The target is the DNA repair protein RadC from Alphaproteobacteria, possibly a single domain of it. The site combines hydrophobic strand residues with neighbouring loops and helices, and the binder is a nanobody.

Target sequence: MLAYVRGALAHEPREQFRVLYLDKRNILMREEHRADGTVDHAPVYVREVVRRALELSASAMILVHNHPSGDPTPSRADIEMTRRVIEAARVFDIQVHDHVVVGREGEQSFRALGLI

Starting nanobody: EVQLLESGGGLVQPGGSLRLSCAASGFTSDFYSLSWVRQAPGKGPEWVSGISIRWGSLYYADSVKGRFTISRDNSKNTLYLQMNSLRAEDTAVYYCARSKSLIPGPDDEFDYRGQGTLVTVSS

Co-folded model of the target and the binder:
């Protein structure tokens, strides 16, 4: 099951950023691609992530992206972007449960690492 | 048909360890969570630990943090609960349960539950 998600995203040659929008029971409402980028970086527009959550009436989200290098270790840029999404979502009472970075060598959860 | 089958319960002394297993089958998606829920005699159910299946994020009740470890075997669809430093208050029937929630927790509604396996912690 994690192998399916890892296989679909972990082998992408470019960073892809996806958002899972959840209802108040944390059931998946929608999975959306928010950005495609270069091999090293995918631009994430915080206002668009939150705008979409509001349009869907989502109460929570999970962030997911891949590292084309295969190493799922969060970068400093990943950490900073995640903080900004959390801050913006919190104003609207939308929770960010986790950010998962996927690579061919495995995945890393911000929550498991103490970064959320 | 979704089936959950627990095993590994038994009698153990305080301070001891047990590992519970839950064989899971019949699932058609990974948009769910699995949890261990326990019920002591005369008490209501208590959520213990859970895992979000799609990403493997792990969650624990405060009462078991540092003593219990949830894990799984991706190739065999088996969920485990390693219980260390067991105490008398851990005595309960332990159930494996599924929720459509992607974030497991004590307020989850479970749409499937196994038959349970008894853990007795006693001198």
């Amino acid at each position: 099951m994690l192998a399916y998600v890892r296989g679909a995203l972990a082998h992408e040659p470019r960073e892809q950023f996806r958002v899972l929008y959840l209802d108040k029971r944390n059931i998946l409402m929608r999975e959306e691609h928010r950005a495609d980028g270069t091999v090293d970086h995918a631009p994430v527009y915080v206002r668009e992530v939150v705008r979409r959550a509001l349009e869907l009436s989502a109460s929570a989200m999970i962030l997911v992206h891949n590292h084309p290098s295969g190493d799922p270790t969060p970068s400093r840029a990943d950490i900073e972007m995640t903080r900004r999404v959390i801050e913006a979502a919190r104003v609207f009472d939308i929770q960010v449960h986790d950010h998962v970075v996927v690579g061919r060598e495995g995945e890393q959860s911000f929550r498991a690492l103490g970064l959320i | 048909e979704v089936q959950l089958l627990e095993s590994g319960g038994g009698l153990v002394q305080p301070g001891g360890s047990l590992r519970l297993s839950c064989a899971a089958s019949g699932f058609t998606s990974d948009f769910y969570s699995l949890s261990w829920v326990r019920q002591a005699p005369g008490k209501g159910p208590e959520w213990v630990s859970g895992i979000s299946i799609r990403w493997g994020s792990l969650y624990y009740a405060d009462s078991v943090k540092g003593r219990f470890t949830i894990s799984r075997d991706n190739s065999k669809n088996t969920l485990y609960l390693q219980m260390n430093s067991l105490r008398a208050e851990d005595t309960a029937v332990y159930y494996c349960a599924r929720s459509k929630s992607l974030i497991p927790g004590p307020d989850d509604e479970f749409d499937y539950r196994g038959q349970g396996t008894l853990v007795t912690v006693s001198s």

Numbering runs sequentially along each chain, without an antibody scheme. All structures and effects on binding are computed, not measured.

At the start, the nanobody's CDR3 lies along target residues R25 to I27 and also reaches L22 and H97. CDR2 covers target L20, V64 and V100 and extends to D98 and R111, while CDR1 touches target L28. Each candidate is compared with the parent sequence, the best design up to that point.

## Candidate 1: Y32T/L102T

With Y32T in CDR1 and L102T in CDR3, predicted binding is much weaker. Binder Y32 has no steady target contact, whereas L102 rests against target L22 and forms a backbone hydrogen bond with N26. The variant cannot be placed reliably, and neither substitution can be blamed alone.

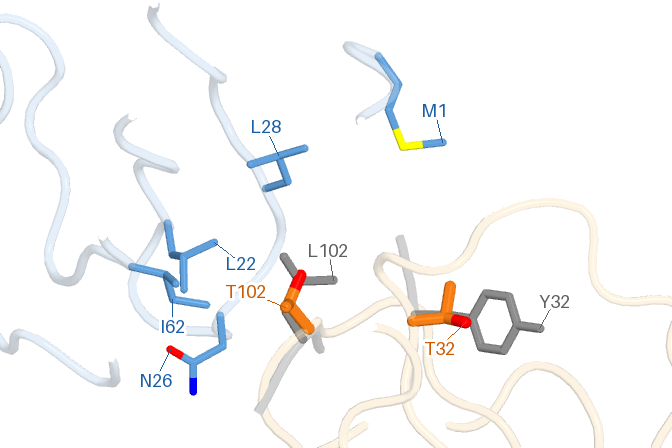
Y32T/L102T near target L22, N26 and L28, with old side chains gray, new ones orange and target residues blue. In every panel, a dashed line is a polar contact in that particular model; the text counts only contacts that most of the models share.

## Candidate 2: Y59W

Y59W in CDR2 leaves predicted binding about the same. Either ring lies against target R111, and a new contact between binder I53 and target L2 brings no evident benefit. Tyrosine stays.

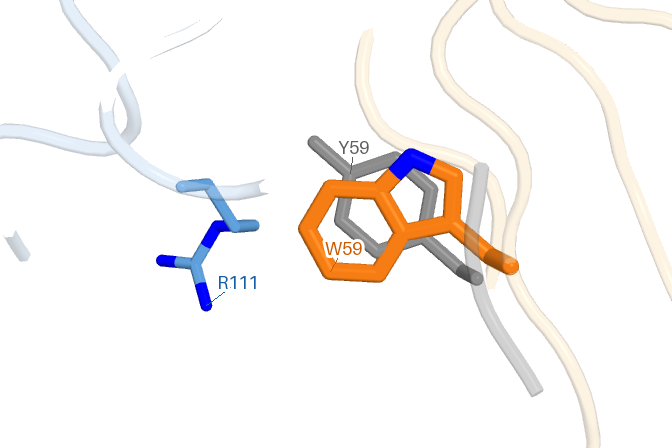
Y59W beside target R111.

## Candidate 3: S29F/I53V

S29F/I53V, in CDR1 and CDR2, is level with the parent sequence by the score. Neither position steadily touches the target, before or after. The nanobody shifts, gaining a salt bridge from its R54 to target E107 and losing the contact of its F31 with target L28. The pair is not kept.

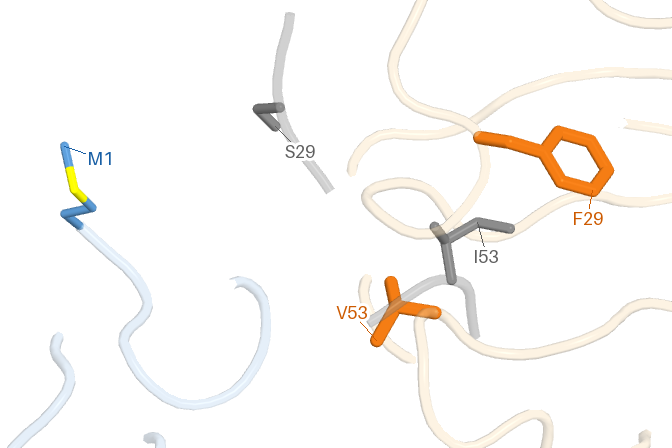
S29F/I53V with target M1.

## Candidate 4: S101H

The CDR3 variant S101H is predicted to bind much more weakly. The serine hydrogen-bonds to the backbone of target R25, and histidine yields no dependable model of the complex. A ring may be too bulky for such a close approach to the loop.

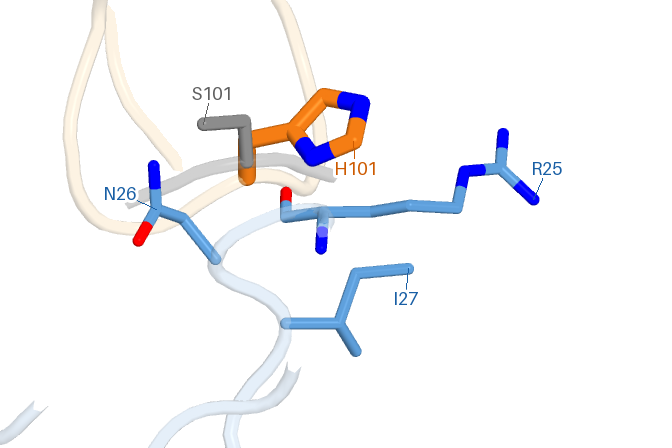
S101H beside target R25, N26 and I27.

## Candidate 5: S101G/I103L

S101G/I103L, both in CDR3, is far inferior by the score. Glycine removes the hydroxyl available to the backbone of target R25, while leucine reshapes a side chain that lies against target N26 and H97. Losing the hydrogen bond is a plausible cause, but the placement is uncertain and the two effects are not separated.

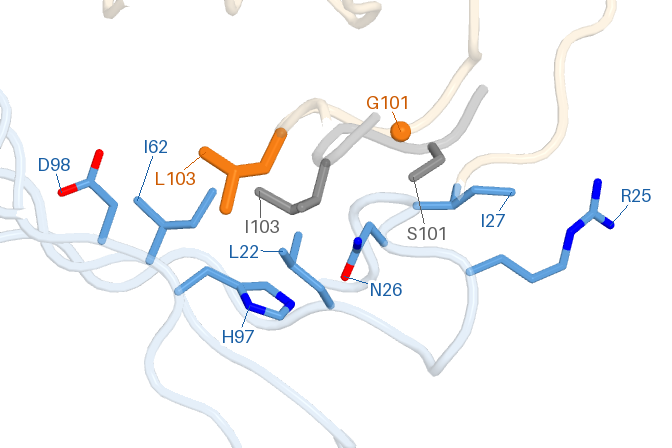
S101G/I103L near target R25, N26 and H97.

## Candidate 6: I53W/W55L

Predicted binding is stronger with I53W/W55L in CDR2, and this becomes the parent sequence. Binder W53 grazes target L2, where isoleucine had no steady contact. Binder L55 keeps target L20 but trades V64 and V100 for I62. Leucine may sit more comfortably on these aliphatic strand residues, though the gain belongs to the pair.

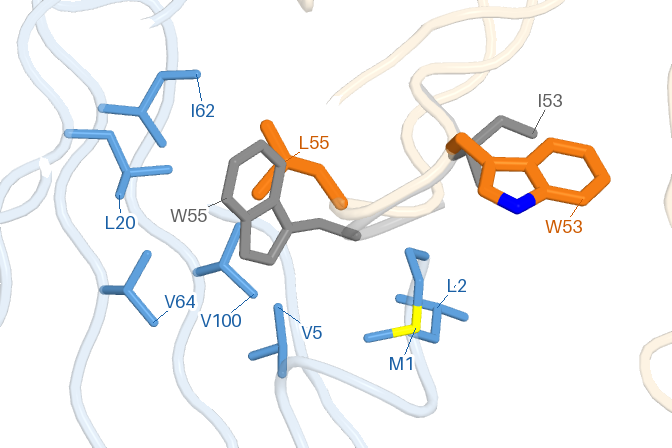
I53W/W55L among target L2, L20, I62, V64 and V100.

## Candidate 7: R54Y/I103L

Combining R54Y in CDR2 with I103L in CDR3 is superior by the score, and both are carried forward. Binder R54 touches target V5 and forms a salt bridge with E31, but sits near the like charge of target R18. Tyrosine keeps V5, adds L20 and hydrogen-bonds to E31, possibly relieving repulsion. Binder position 103 keeps the same partners, and S57 loses its hydrogen bond to target D98. The contacts change more at position 54, but its effect is not isolated.

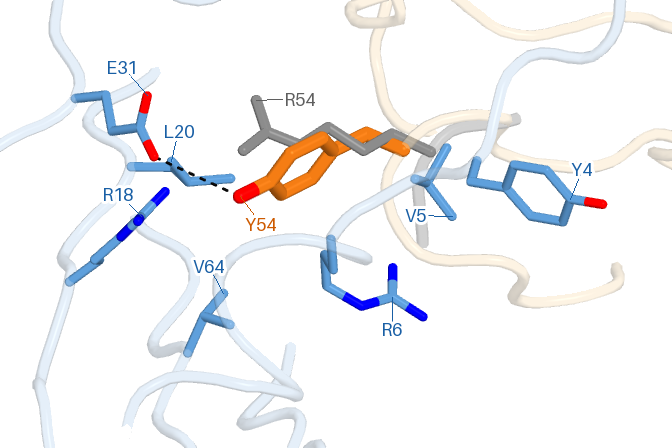
R54Y near target V5, R18, L20 and E31.

## Candidate 8: Y59F

Y59F in CDR2 makes essentially no difference to predicted binding and is not adopted. Phenylalanine still leans on target R111, suggesting that the tyrosine hydroxyl contributes little.

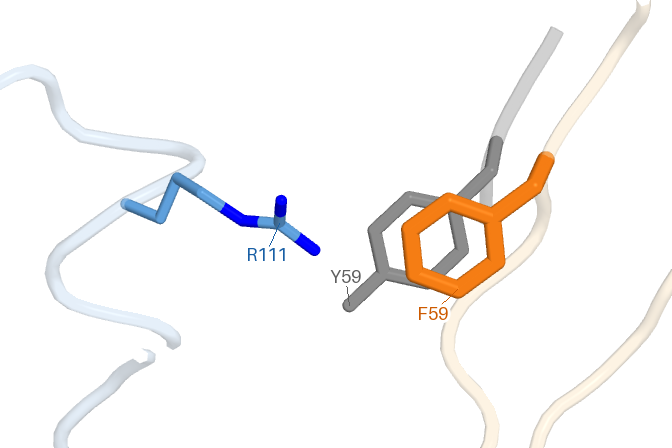
Y59F beside target R111.

## Candidate 9: Y54L

With Y54L in CDR2, the nanobody is predicted to bind more tightly, giving a new parent sequence. Leucine gives up the tyrosine's contacts with target V5, L20 and E31 and settles against Y4 in a target helix. The nanobody shifts, and its D30 gains a hydrogen bond to the backbone of target A3. The smaller side chain may allow a better fit to the target's N-terminal segment.

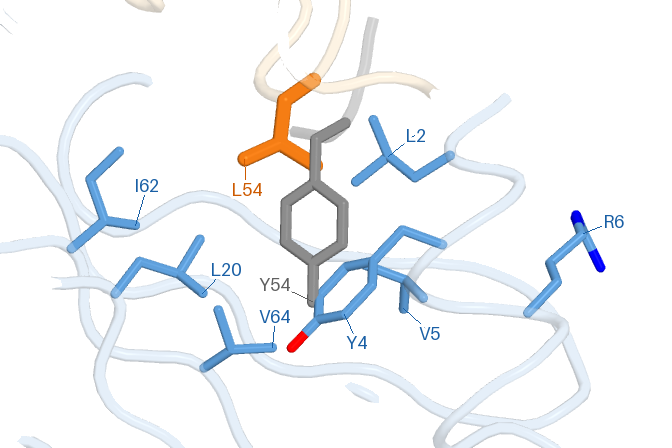
Y54L near target Y4, V5 and L20.

## Candidate 10: L55W

Restoring tryptophan in CDR2 through L55W makes predicted binding weaker. It keeps target I62 and adds V100, while binder L54 picks up target V5. These extra contacts do not explain the loss, although the large ring may be awkward to accommodate. Leucine stays.

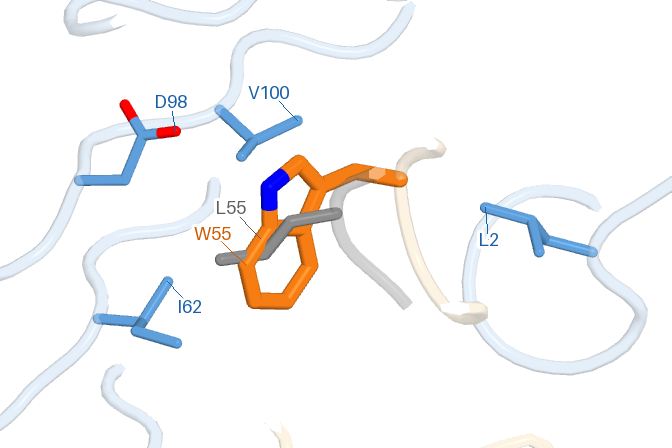
L55W beside target I62 and V100.

## Candidate 11: L55F/S101G

L55F/S101G, spanning CDR2 and CDR3, is predicted to bind far more weakly. Phenylalanine extends the contact with target I62 to L20, V64 and V100. Glycine, however, loses the hydrogen bond to target R25 and only brushes that loop, and binder L103 loses target N26. Both candidates containing S101G fare badly, which implicates the serine without isolating it.

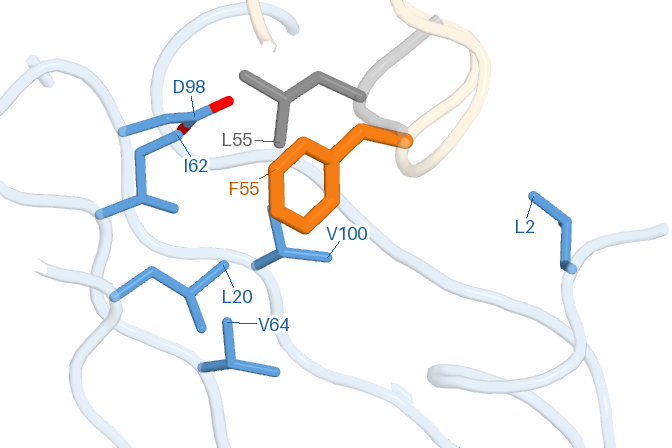
L55F among target L20, I62, V64 and V100.

## Candidate 12: S29F/L103I

S29F in CDR1 with L103I in CDR3 is far inferior by the score. Binder S29 has no steady contact, L103 lies against target N26 and H97, and the variant has no trustworthy placement. The contacts do not explain this, since both new residues were tolerated in an earlier background.

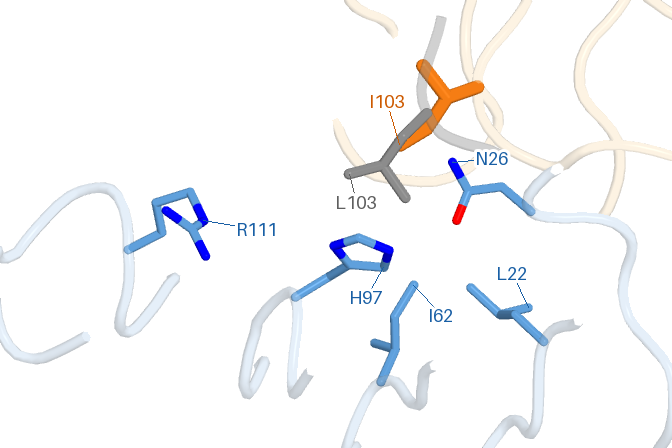
L103I near target N26, I62 and H97.

## Candidate 13: D30I/K100Y

Predicted binding is much weaker for D30I/K100Y, in CDR1 and CDR3. Binder D30 sits against target A3 and Y4 and hydrogen-bonds to their backbone, while isoleucine retains only a contact with Y4. At binder position 100, lysine and tyrosine both meet target I27. The lost hydrogen bonds are a likely cost, though K100Y may contribute.

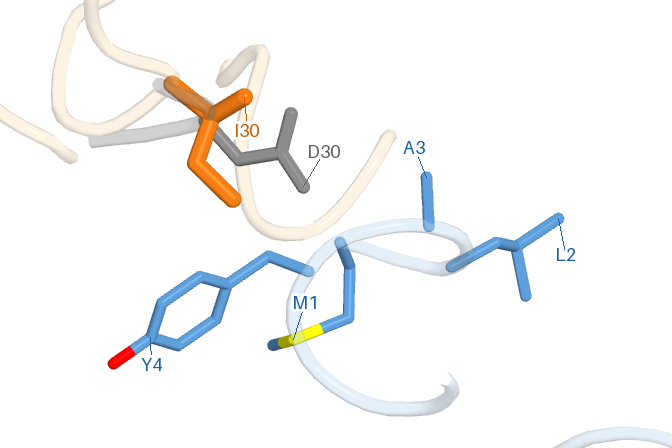
D30I beside target A3 and Y4.

## Candidate 14: D30N/L55W

The CDR1 and CDR2 pair D30N/L55W is predicted to bind much more weakly. Asparagine loses the backbone hydrogen bonds and only skims target Y4. Tryptophan reaches target L2, I62 and V100, and binder L102 gains target L28. Because L55W alone costs less, D30N probably adds to the damage. A carboxylate suits the exposed backbone NH groups at the start of a helix better than a neutral amide does.

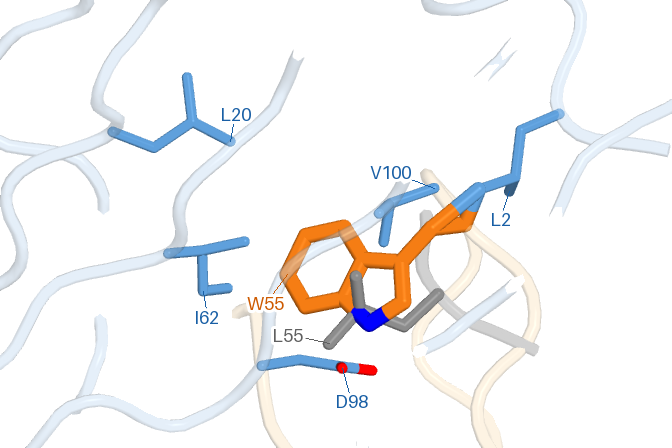
L55W near target L2, I62 and V100.

## Candidate 15: S57E/L102T

S57E in CDR2 with L102T in CDR3 is inferior by the score. Glutamate turns a glancing contact with target R111 into a salt bridge, but also approaches the negative charge of target D98. Threonine keeps the backbone hydrogen bond to target N26 and adds another, yet loses target L22. Repulsion, lost hydrophobic contact or both may outweigh the new polar bonds.

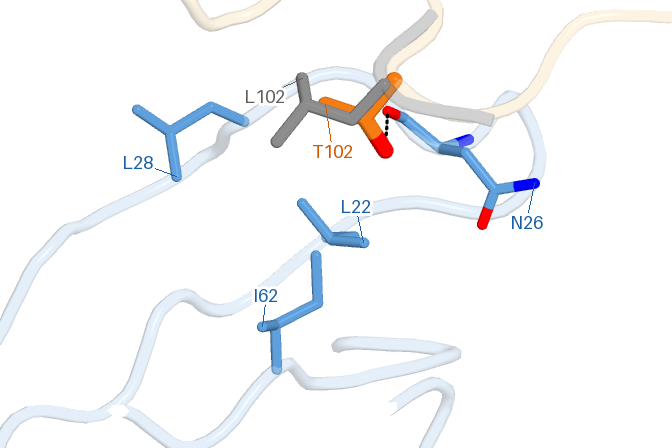
L102T beside target L22 and N26.

## Candidate 16: L103Y

L103Y in CDR3 gives weaker predicted binding. Tyrosine keeps target N26 and H97 and adds I62, so no lost contact accounts for the result. Its bulk or its hydroxyl may suit this spot poorly.

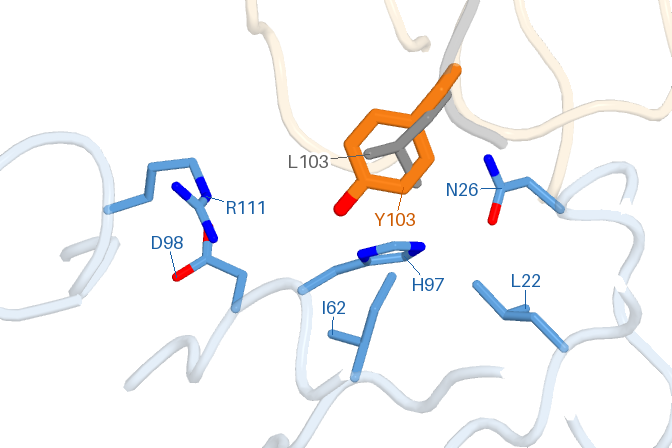
L103Y among target N26, I62 and H97.

## The best design and what the target favors

Candidate 9 is the best overall, carrying I53W/R54L/W55L/I103L. It is predicted to bind far more tightly than the start, with moderate confidence in the modelled interface.

Final nanobody: EVQLLESGGGLVQPGGSLRLSCAASGFTSDFYSLSWVRQAPGKGPEWVSGISWLLGSLYYADSVKGRFTISRDNSKNTLYLQMNSLRAEDTAVYYCARSKSLLPGPDDEFDYRGQGTLVTVSS

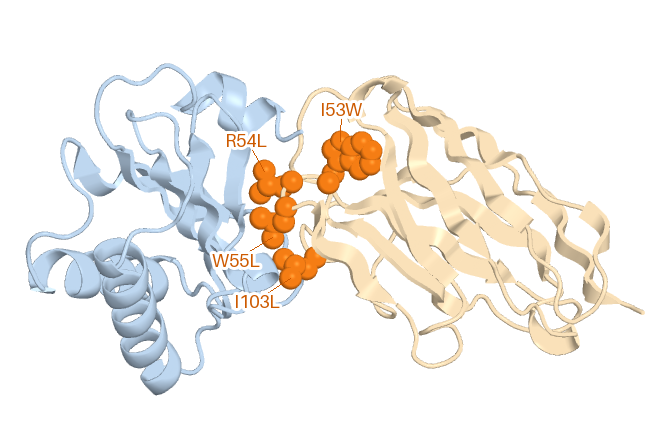
The whole final complex, with the target pale blue, the binder pale orange and side chains that differ from the start as orange spheres.

The predictions favor a binder that holds the target's backbone in two places. At the target's N-terminus, binder D30 hydrogen-bonds to A3 and Y4, while framework R72 and N74 rest on target M1. Along the loop, binder S101 bonds to target R25, and binder L102 pairs with the backbone of target N26 while covering L22. Binder K100 against target I27, and a salt bridge from binder E109 to target R25, support this grip, though neither is tested alone.

Around these anchors, the predictions favor medium-sized aliphatic side chains: leucine at binder position 54 against target Y4, at 55 against I62, and at 103 against N26 and H97. Binder F31 adds an aromatic contact with target Y4, L20 and L28, and binder position 59 accepts any of the three aromatics tried.

They disfavor large rings in place of the leucines at binder positions 54, 55 and 103, even where the ring touches more of the target. Every candidate that replaces binder D30, S101 or L102 is also predicted to bind more weakly, so the short carboxylate, the small hydroxyl and the hydrophobic side chain at those positions are best kept.